# An antibody against the sulfur carrier protein ThiS, edit by edit

Let's begin with the surface our antibody covers. On ThiS, a small bacterial sulfur carrier protein, it spreads across beta strands, the end of a helix and the neighbouring loops, and it mixes hydrophobic side chains with charges of both signs.

Here is the target: MKIRVNGEERETAEGTTVAGLLEELAVKARGIAVDLNGEVVPRSAHRTTVLREGDAVEIVRMVGGG

And here is the starting antibody Fv: VH: QVQLQQWGAGLLKPSETLSLTCAVYGGSFSYLYWSWIRQPPGKGLEWIGEIKYRGSTNYNPSLKSRVTMSVDTSKNQFSLKVSSVTAADTAVYFCARDSLGYLPMDVWGKGTTVTVSS VL: QSVLTQPPSASGTPGQRVSISCSGSSSNIGDQNVWWYQQLPGTAPKLLIFNDNRRPSGVPDRFSGSKSGTSASLAISGLRSEDEADYYCAAWDFSLNAAVFGTGTKVTVL

Predicted structure:
């Protein structure tokens, strides 16, 4: 399935979670925030939030230590 | 391929304001962080700060009081100002792209030499 | 003082393996990904290793990175004369809310 990460198109497996995407990218969860389609995904929901075709993911740096 | 072109005044007197600009070619400006890094002669790299494409900034605490960054999204440009310069601000200044979480500071400008006279 | 500490120099003969250490803390290397940059004389730094041990396209596999605890290491196997450069580790530091660079290591090929 196709998603967008920070404005760039990327293919990932169906059923991939936010946590799974971060693992694919080798991104550490501390100090970053994830927006999915304009809404913040809290860190506690990373493992249970499933991505869908056409989702827009934005990975941003948390100011103030994270 | 993404390329960064940078320019600005290279010779300053003490107390002047350093002003540099970096233009982004061949890639997206949006959704990314844009950084400035400097390197004094014969010394290591120092991160100055970053600006997100929509203008939010984060500066190195050691420089924060003198640093201002800005973006001009209509021109795909970002800029650095350092106020009240001294000889300690003499360095090569680089701009860089940060694809946060994937390829941090993966594309660099060629550098601009800034000399502050004594 | 510098947040990430590297030896000031390292050397080897062609074909040898050279390793460069990078010592940090729990607020950076201990929690965050490590990056390595190569700076050839008179040029801008180039990303060599990202996210501890990954190589960008075009970087030879003789360059490798590793991390243990609050320390990281860059290894150059099969050392070549073109590897003579300055090498910097880097990481995000969540206590400073800033990117930090190592003190730098000059690699000399004998």
């Amino acid at each position: 399935m196709k998603i967008r990460v920070n404005g760039e198109e990327r293919e990932t497996a169906e059923g991939t979670t936010v946590a799974g995407l971060l693992e694919e990218l080798a991104v550490k969860a501390r100090g970053i925030a994830v927006d999915l389609n304009g809404e913040v995904v809290p860190r506690s929901a990373h493992r249970t939030t499933v991505l869908r075709e056409g989702d827009a993911v934005e990975i941003v740096r948390m100011v103030g230590g994270g | 391929q993404v390329q960064l072109q940078q320019w600005g005044a290279g010779l300053l007197k003490p107390s002047e304001t350093l002003s540099l600009t970096c233009a982004v070619y061949g890639g997206s400006f949006s959704y990314l962080y844009w950084s400035w890094i400097r390197q004094p002669p014969g010394k290591g790299l120092e991160w100055i700060g970053e600006i997100k494409y929509r203008g939010s900034t984060n500066y190195n605490p050691s420089l924060k009081s003198r640093v201002t960054m800005s973006v001009d999204t209509s021109k795909n440009q970002f800029s650095l100002k350092v106020s009240s310069v001294t000889a300690a601000d003499t360095a090569v200044y680089f701009c860089a792209r940060d694809s946060l979480g994937y390829l941090p500071m993966d594309v660099w400008g060629k550098g601009t030499t800034v000399t502050v006279s004594s | 003082q510098s947040v990430l500490t590297q030896p000031p120099s390292a050397s080897g003969t062609p074909g040898q393996r050279v390793s460069i250490s990078c010592s940090g803390s729990s607020s950076n290397i201990g929690d965050q990904n490590v990056w390595w940059y190569q700076q050839l004389p008179g040029t801008a730094p180039k990303l060599l290793i990202f996210n501890d041990n990954r190589r960008p396209s075009g970087v030879p596999d003789r360059f490798s990175g590793s991390k243990s605890g609050t320390s990281a290491s860059l290894a150059i196997s099969g050392l070549r004369s073109e590897d003579e450069a300055d090498y910097y580790c880097a990481a995000w530091d969540f206590s400073l809310n800033a990117a930090v660079f190592g003190t730098g290591t000059k690699v000399t090929v004998l």

All the structures and binding outcomes here are computed estimates, and none has been measured.

Antibody residues carry H: for the heavy chain or L: for the light chain and are numbered sequentially along each, with no antibody numbering scheme. Residues without a prefix belong to ThiS. Each trial makes one edit to the best design so far, which we call the reference.

At the start, H:Tyr33, H:Glu50, H:Asp98, H:Leu100 and L:Trp92 surround the target's Arg61. The heavy chain also reaches Asn6, Glu58 and Val60, while the light chain lies along the stretch from Glu24 to Arg30.

## L: asparagine 33 to tyrosine

The variant with L: asparagine 33 changed to tyrosine is predicted to bind far worse than the reference. In CDR-L1, the asparagine hydrogen-bonds to the backbone of Ala26 and rests against Lys28. With tyrosine, the complex cannot be modelled reliably, so we have no new contacts to inspect. Plausibly the ring cannot reproduce a bond made by a short amide. We keep the asparagine.

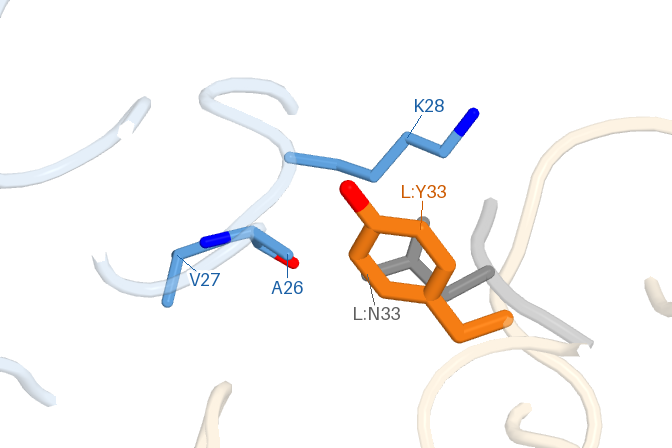
L: asparagine 33 (gray) to tyrosine (orange), with the target's Ala26, Val27 and Lys28 in blue. Throughout, dashed lines are the polar contacts of just the one model drawn; the text counts only contacts that most of the models share.

## H: glycine 101 to valine

H: glycine 101 to valine, in CDR-H3: a predicted improvement. Glycine only grazes Leu25 and Val27, whereas valine settles against Asn6, Val27 and Ile59. It seems to fill a largely hydrophobic hollow.

Other things shift too. H:Leu100 leaves Arg61, L:Asn51 loses its hydrogen bond to the Leu25 backbone, and L:Lys67 no longer sits near the like charge of Lys28. This variant becomes the reference.

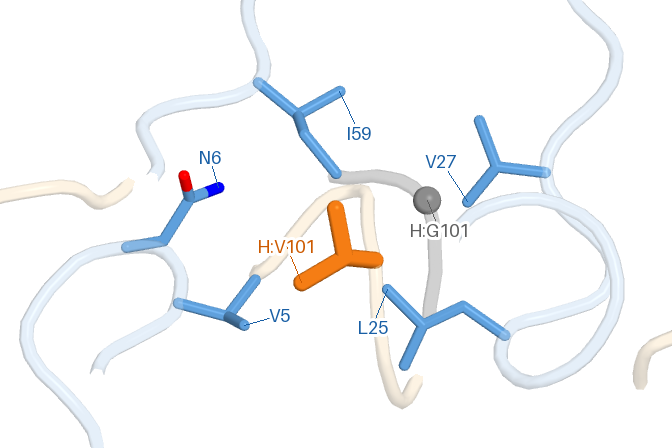
H: glycine 101 to valine, with Asn6, Leu25, Val27 and Ile59 of ThiS.

## L: phenylalanine 94 to aspartate

L: phenylalanine 94 to aspartate leaves the predicted hold on the target looser. The CDR-L3 ring lies against Arg30. You might expect an acid to suit an arginine, but here the aspartate hardly reaches it. H:Leu100 regains Arg61, which apparently does not make up for losing the ring's broad face. Phenylalanine stays.

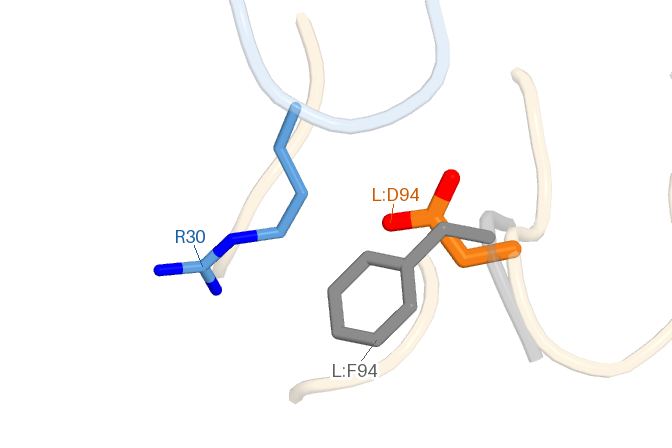
L: phenylalanine 94 to aspartate, beside the target's Arg30.

## H: tyrosine 31 to glutamine

With H: tyrosine 31 changed to glutamine, the antibody is expected to bind far worse. This CDR-H1 tyrosine covers Asn6, Gly7 and Glu58, and glutamine merely brushes them. H:Val101 also loses Asn6.

There are gains elsewhere: H:Arg97 forms a salt bridge with Glu8, H:Leu100 meets Arg61, and L:Asn51 bonds to the Leu25 backbone. That they fail to compensate suggests how much the ring contributes. We keep the tyrosine.

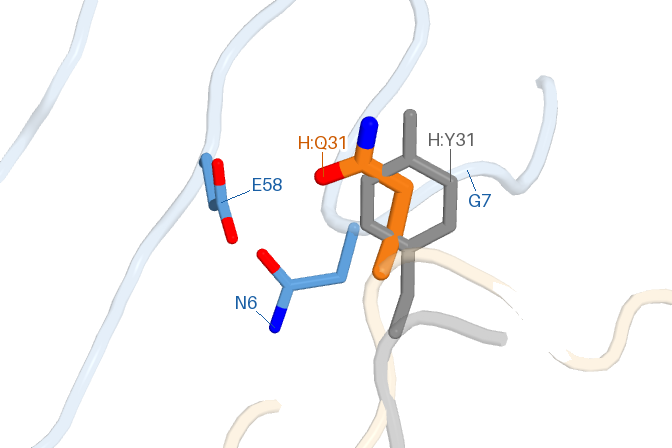
H: tyrosine 31 to glutamine, with the target's Asn6, Gly7 and Glu58.

## H: asparagine 58 to valine

For H: asparagine 58 to valine, the prediction is an impairment. The asparagine, in CDR-H2, leans on Val63, and the new valine scarcely meets it. Matching hydrophobic side chains helps only if they touch, and valine probably lacks the reach. The reference stands.

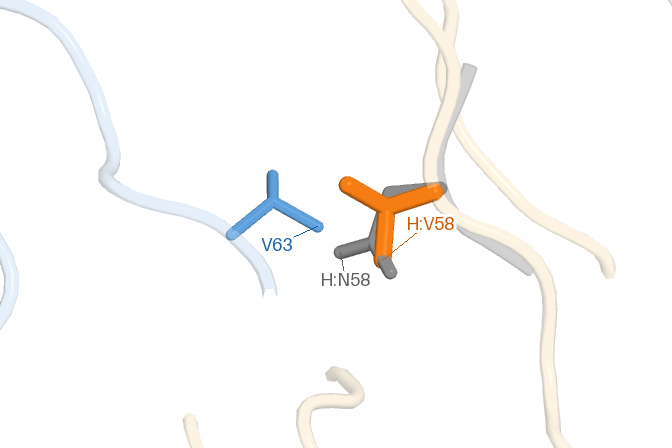
H: asparagine 58 to valine, near Val63 of ThiS.

## L: tryptophan 92 to tyrosine

L: tryptophan 92 to tyrosine loosens the modelled grip. Either ring in this CDR-L3 position sits against Arg61, but with tyrosine, H:Leu100 loses Ile59 and H:Val101 loses Asn6. We might infer that the larger ring helps seat CDR-H3 on the target. Tryptophan stays.

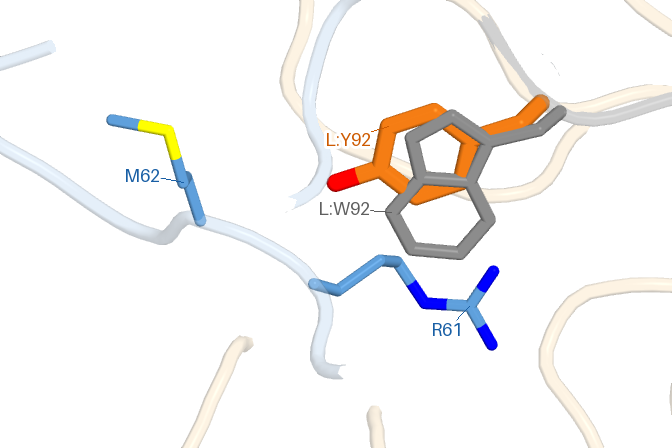
L: tryptophan 92 to tyrosine, with the target's Arg61 and Met62.

## H: tyrosine 102 to lysine

The variant carrying H: tyrosine 102 to lysine is predicted to bind better. In CDR-H3, the tyrosine rests on Glu8 and Leu25. Lysine gives up that packing and forms a salt bridge with Glu8, while H:Leu100 recovers Arg61. A flexible positive side chain seems to suit this acidic spot better than a ring does. The lysine joins H:Val101 in the new reference.

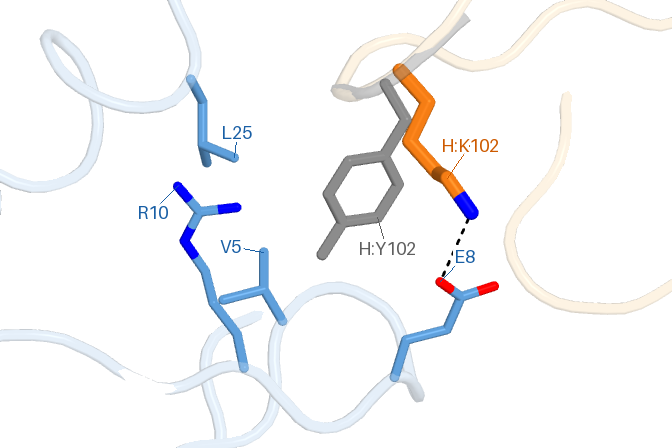
H: tyrosine 102 to lysine, with Val5, Glu8, Arg10 and Leu25 of ThiS.

## H: leucine 100 to tyrosine

H: leucine 100 to tyrosine: a large predicted impairment. From CDR-H3, leucine nestles among Ile32, Ile59, Val60 and Arg61. Tyrosine loses Ile32 while keeping the rest. Its long, flat ring and polar tip are probably a poor fit for a patch that suits a branched aliphatic side chain. We keep the leucine.

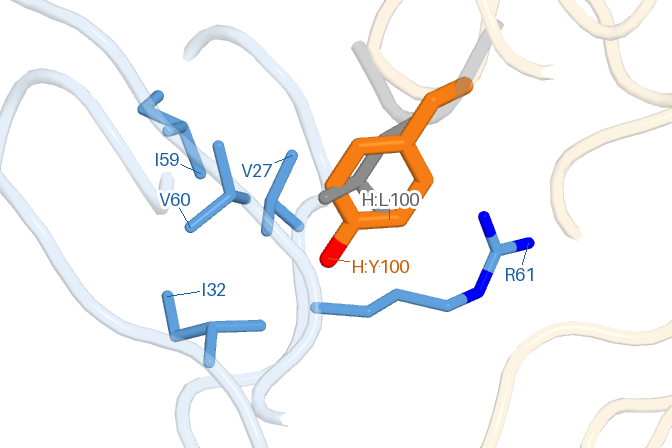
H: leucine 100 to tyrosine, among the target's Ile32, Ile59, Val60 and Arg61.

## L: aspartate 31 to glycine

L: aspartate 31 to glycine leaves the computed hold about as it was. The CDR-L1 aspartate lies against Arg30 and forms a salt bridge with it, while glycine has only a glancing contact with Lys28. The contacts do not explain why this costs so little, though salt bridges open to water are often worth little. The reference keeps its aspartate.

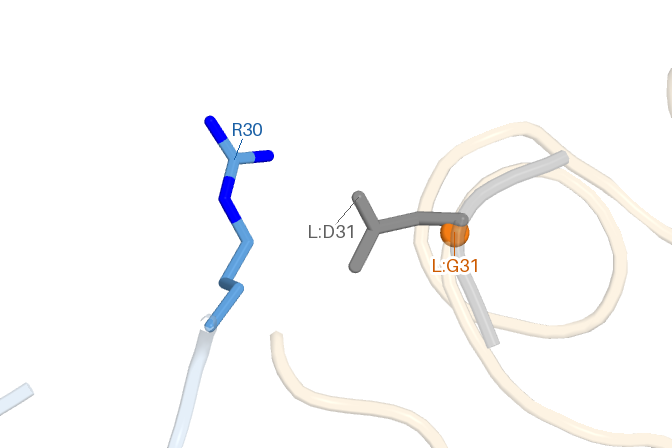
L: aspartate 31 to glycine, beside Arg30 of ThiS.

## H: tyrosine 53 to tryptophan

With H: tyrosine 53 changed to tryptophan, the antibody is expected to bind about equally well. Both rings only skim Glu58 from CDR-H2, so the extra bulk appears to find nothing to engage. We stay with tyrosine.

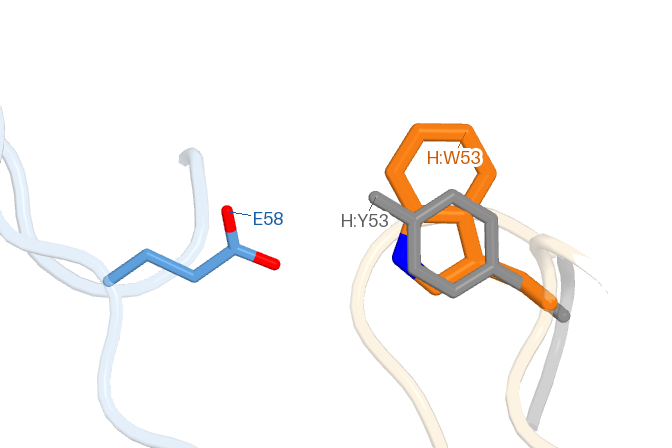
H: tyrosine 53 to tryptophan, near the target's Glu58.

## L: asparagine 97 to arginine

L: asparagine 97 to arginine is a predicted wash. The CDR-L3 asparagine lightly touches Met62, Val63 and Gly64. Arginine touches Val63, Gly64 and Gly65 just as lightly, and this tail of ThiS offers it no acidic side chain to pair with. The reference is unchanged.

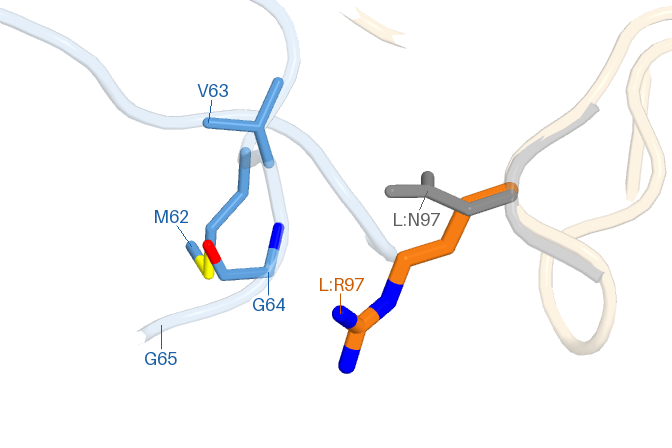
L: asparagine 97 to arginine, with the target's Met62, Val63, Gly64 and Gly65.

## H: valine 101 to leucine

H: valine 101 to leucine weakens the predicted hold. In the current reference, valine fits against Asn6, Leu25 and Ile59. Leucine keeps Asn6 and Ile59 but loses Leu25, while L:Gln32 picks up Lys28. Recall that glycine also ranks below valine: the hollow seems to want filling, but by something compact. Valine stays.

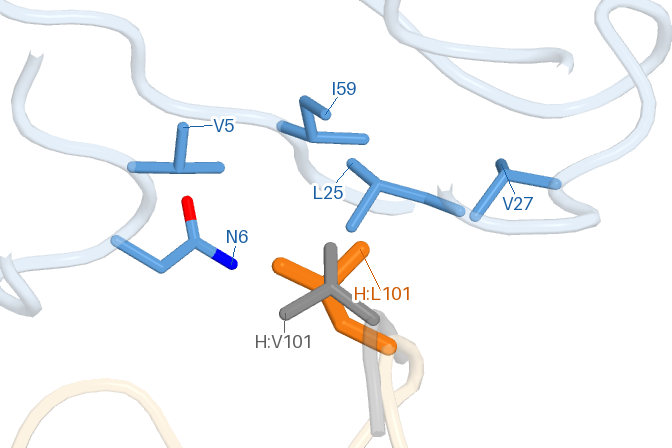
H: valine 101 to leucine, with Asn6, Leu25, Val27 and Ile59 of ThiS.

## L: phenylalanine 94 to aspartate, alongside H:Lys102

Made on the current reference, L: phenylalanine 94 to aspartate is predicted to bind far worse. This time the aspartate does lie against Arg30, as the ring does, and adds a salt bridge, while L:Asp31 loses its packing there. So aspartate falls short with or without the bridge, which points to the aromatic surface as what matters. The contacts leave the larger penalty largely unexplained. We keep phenylalanine.

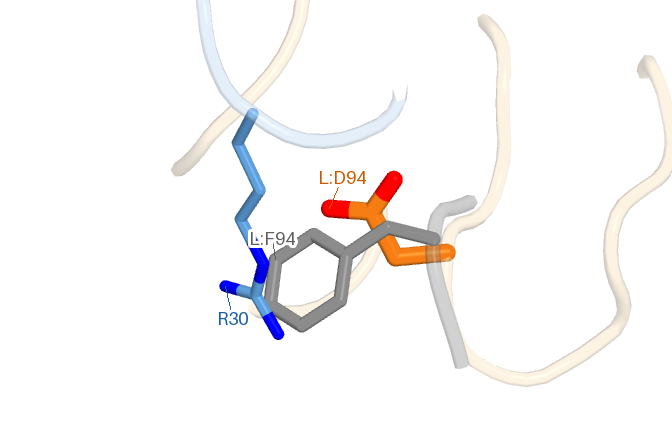
L: phenylalanine 94 to aspartate, with Arg30 of ThiS.

## L: asparagine 33 to aspartate

L: asparagine 33 to aspartate: a computed loss in binding. Aspartate stays against Lys28 and gains a salt bridge to it, but the hydrogen bond to the Ala26 backbone disappears. An amide can donate a hydrogen to a backbone carbonyl, and a carboxylate cannot. Together with the tyrosine result, this suggests that the position needs a small donor. Asparagine remains.

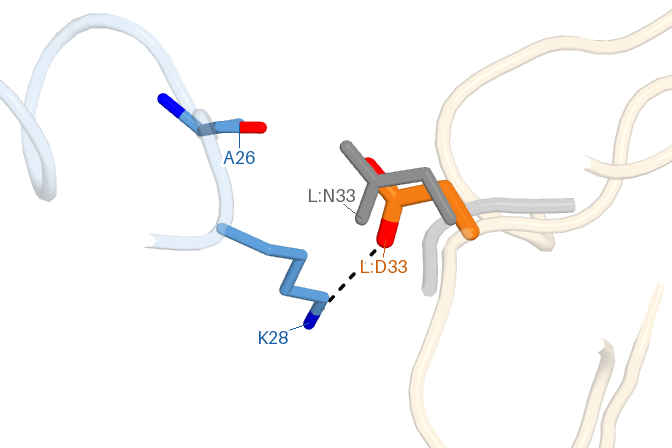
L: asparagine 33 to aspartate, with the target's Ala26 and Lys28.

## L: glutamine 32 to tyrosine

L: glutamine 32 to tyrosine leaves the modelled hold looser. The CDR-L1 glutamine makes faint contact with Lys28 and Arg30, and tyrosine makes faint contact with Arg61 instead. Such marginal contacts do not account for the result. We keep glutamine.

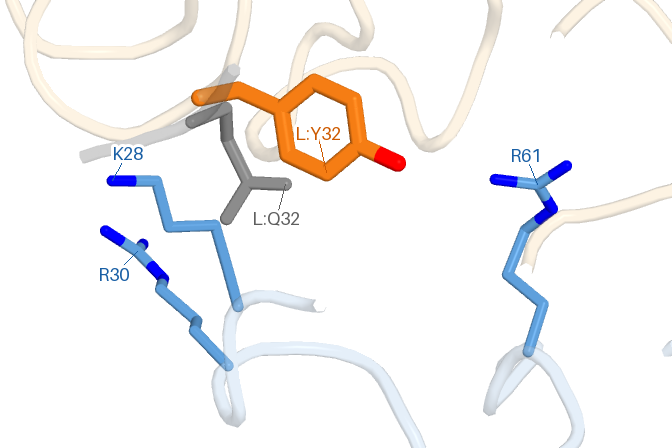
L: glutamine 32 to tyrosine, with Lys28, Arg30 and Arg61 of ThiS.

## H: lysine 52 to tyrosine

The variant with H: lysine 52 changed to tyrosine is predicted to bind better. In CDR-H2, lysine forms a salt bridge with Glu58 and rests on Val60. Tyrosine lies against both and hydrogen-bonds to Glu58, while H:Arg54 takes over the salt bridge. The interface thus appears to gain packing without sacrificing the charge pairing. This becomes the reference.

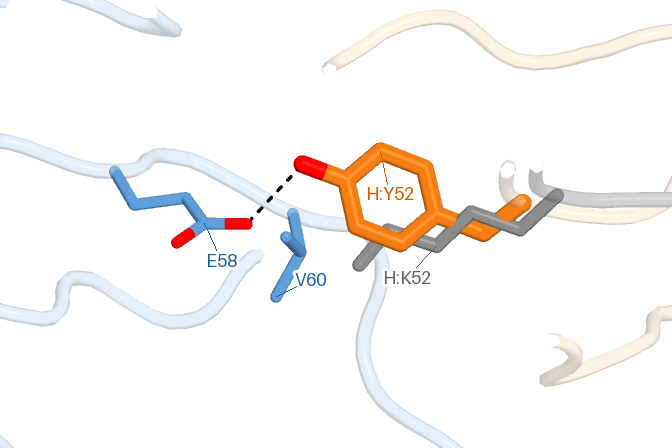
H: lysine 52 to tyrosine, with the target's Glu58 and Val60.

## H:Tyr52, H:Val101 and H:Lys102 together

The best design of the series combines H: glycine 101 to valine, H: tyrosine 102 to lysine and H: lysine 52 to tyrosine. It is predicted to bind far better than the start, and its interface is modelled with confidence.

Here is its sequence: VH: QVQLQQWGAGLLKPSETLSLTCAVYGGSFSYLYWSWIRQPPGKGLEWIGEIYYRGSTNYNPSLKSRVTMSVDTSKNQFSLKVSSVTAADTAVYFCARDSLVKLPMDVWGKGTTVTVSS VL: QSVLTQPPSASGTPGQRVSISCSGSSSNIGDQNVWWYQQLPGTAPKLLIFNDNRRPSGVPDRFSGSKSGTSASLAISGLRSEDEADYYCAAWDFSLNAAVFGTGTKVTVL

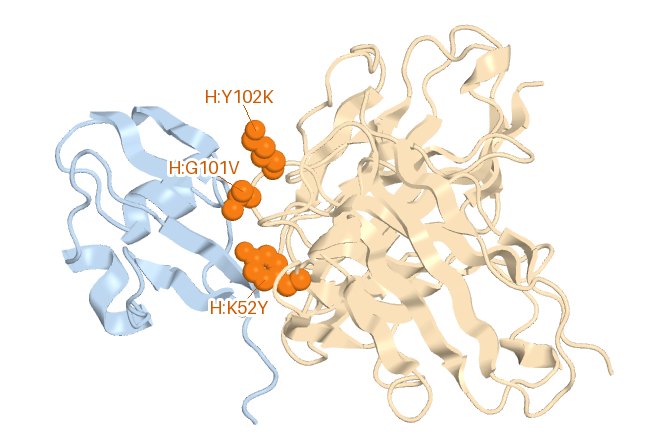
The whole final complex, with ThiS in pale blue, the antibody in pale orange and the side chains that differ from the start as orange spheres.

So what does ThiS want from a binder? In CDR-H3, the predictions favor aliphatic side chains of matching size: leucine at H:100 against Ile32, Ile59 and Val60, and valine at H:101 between Asn6, Leu25 and Ile59. Beside them, they favor a lysine at H:102 to pair with Glu8.

Around that centre they favor rings: H:Tyr31 over Asn6 and Gly7, H:Tyr52 on Glu58 and Val60, L:Trp92 on Arg61 and L:Phe94 on Arg30. At L:33 they prefer a small amide that can bond to the Ala26 backbone. H:Tyr33, H:Glu50 and H:Asp98 engage Arg61 in both the starting and final models, though no trial tests them. The edits at L:31, H:53 and L:97 make little predicted difference.

The predictions argue against extra bulk at H:100, H:101, L:32 and L:33, against an empty H:101, and against a shorter reach at H:58. They also discourage giving up the rings at H:31 and L:94 or the backbone hydrogen bond at L:33, even when a new salt bridge comes in exchange.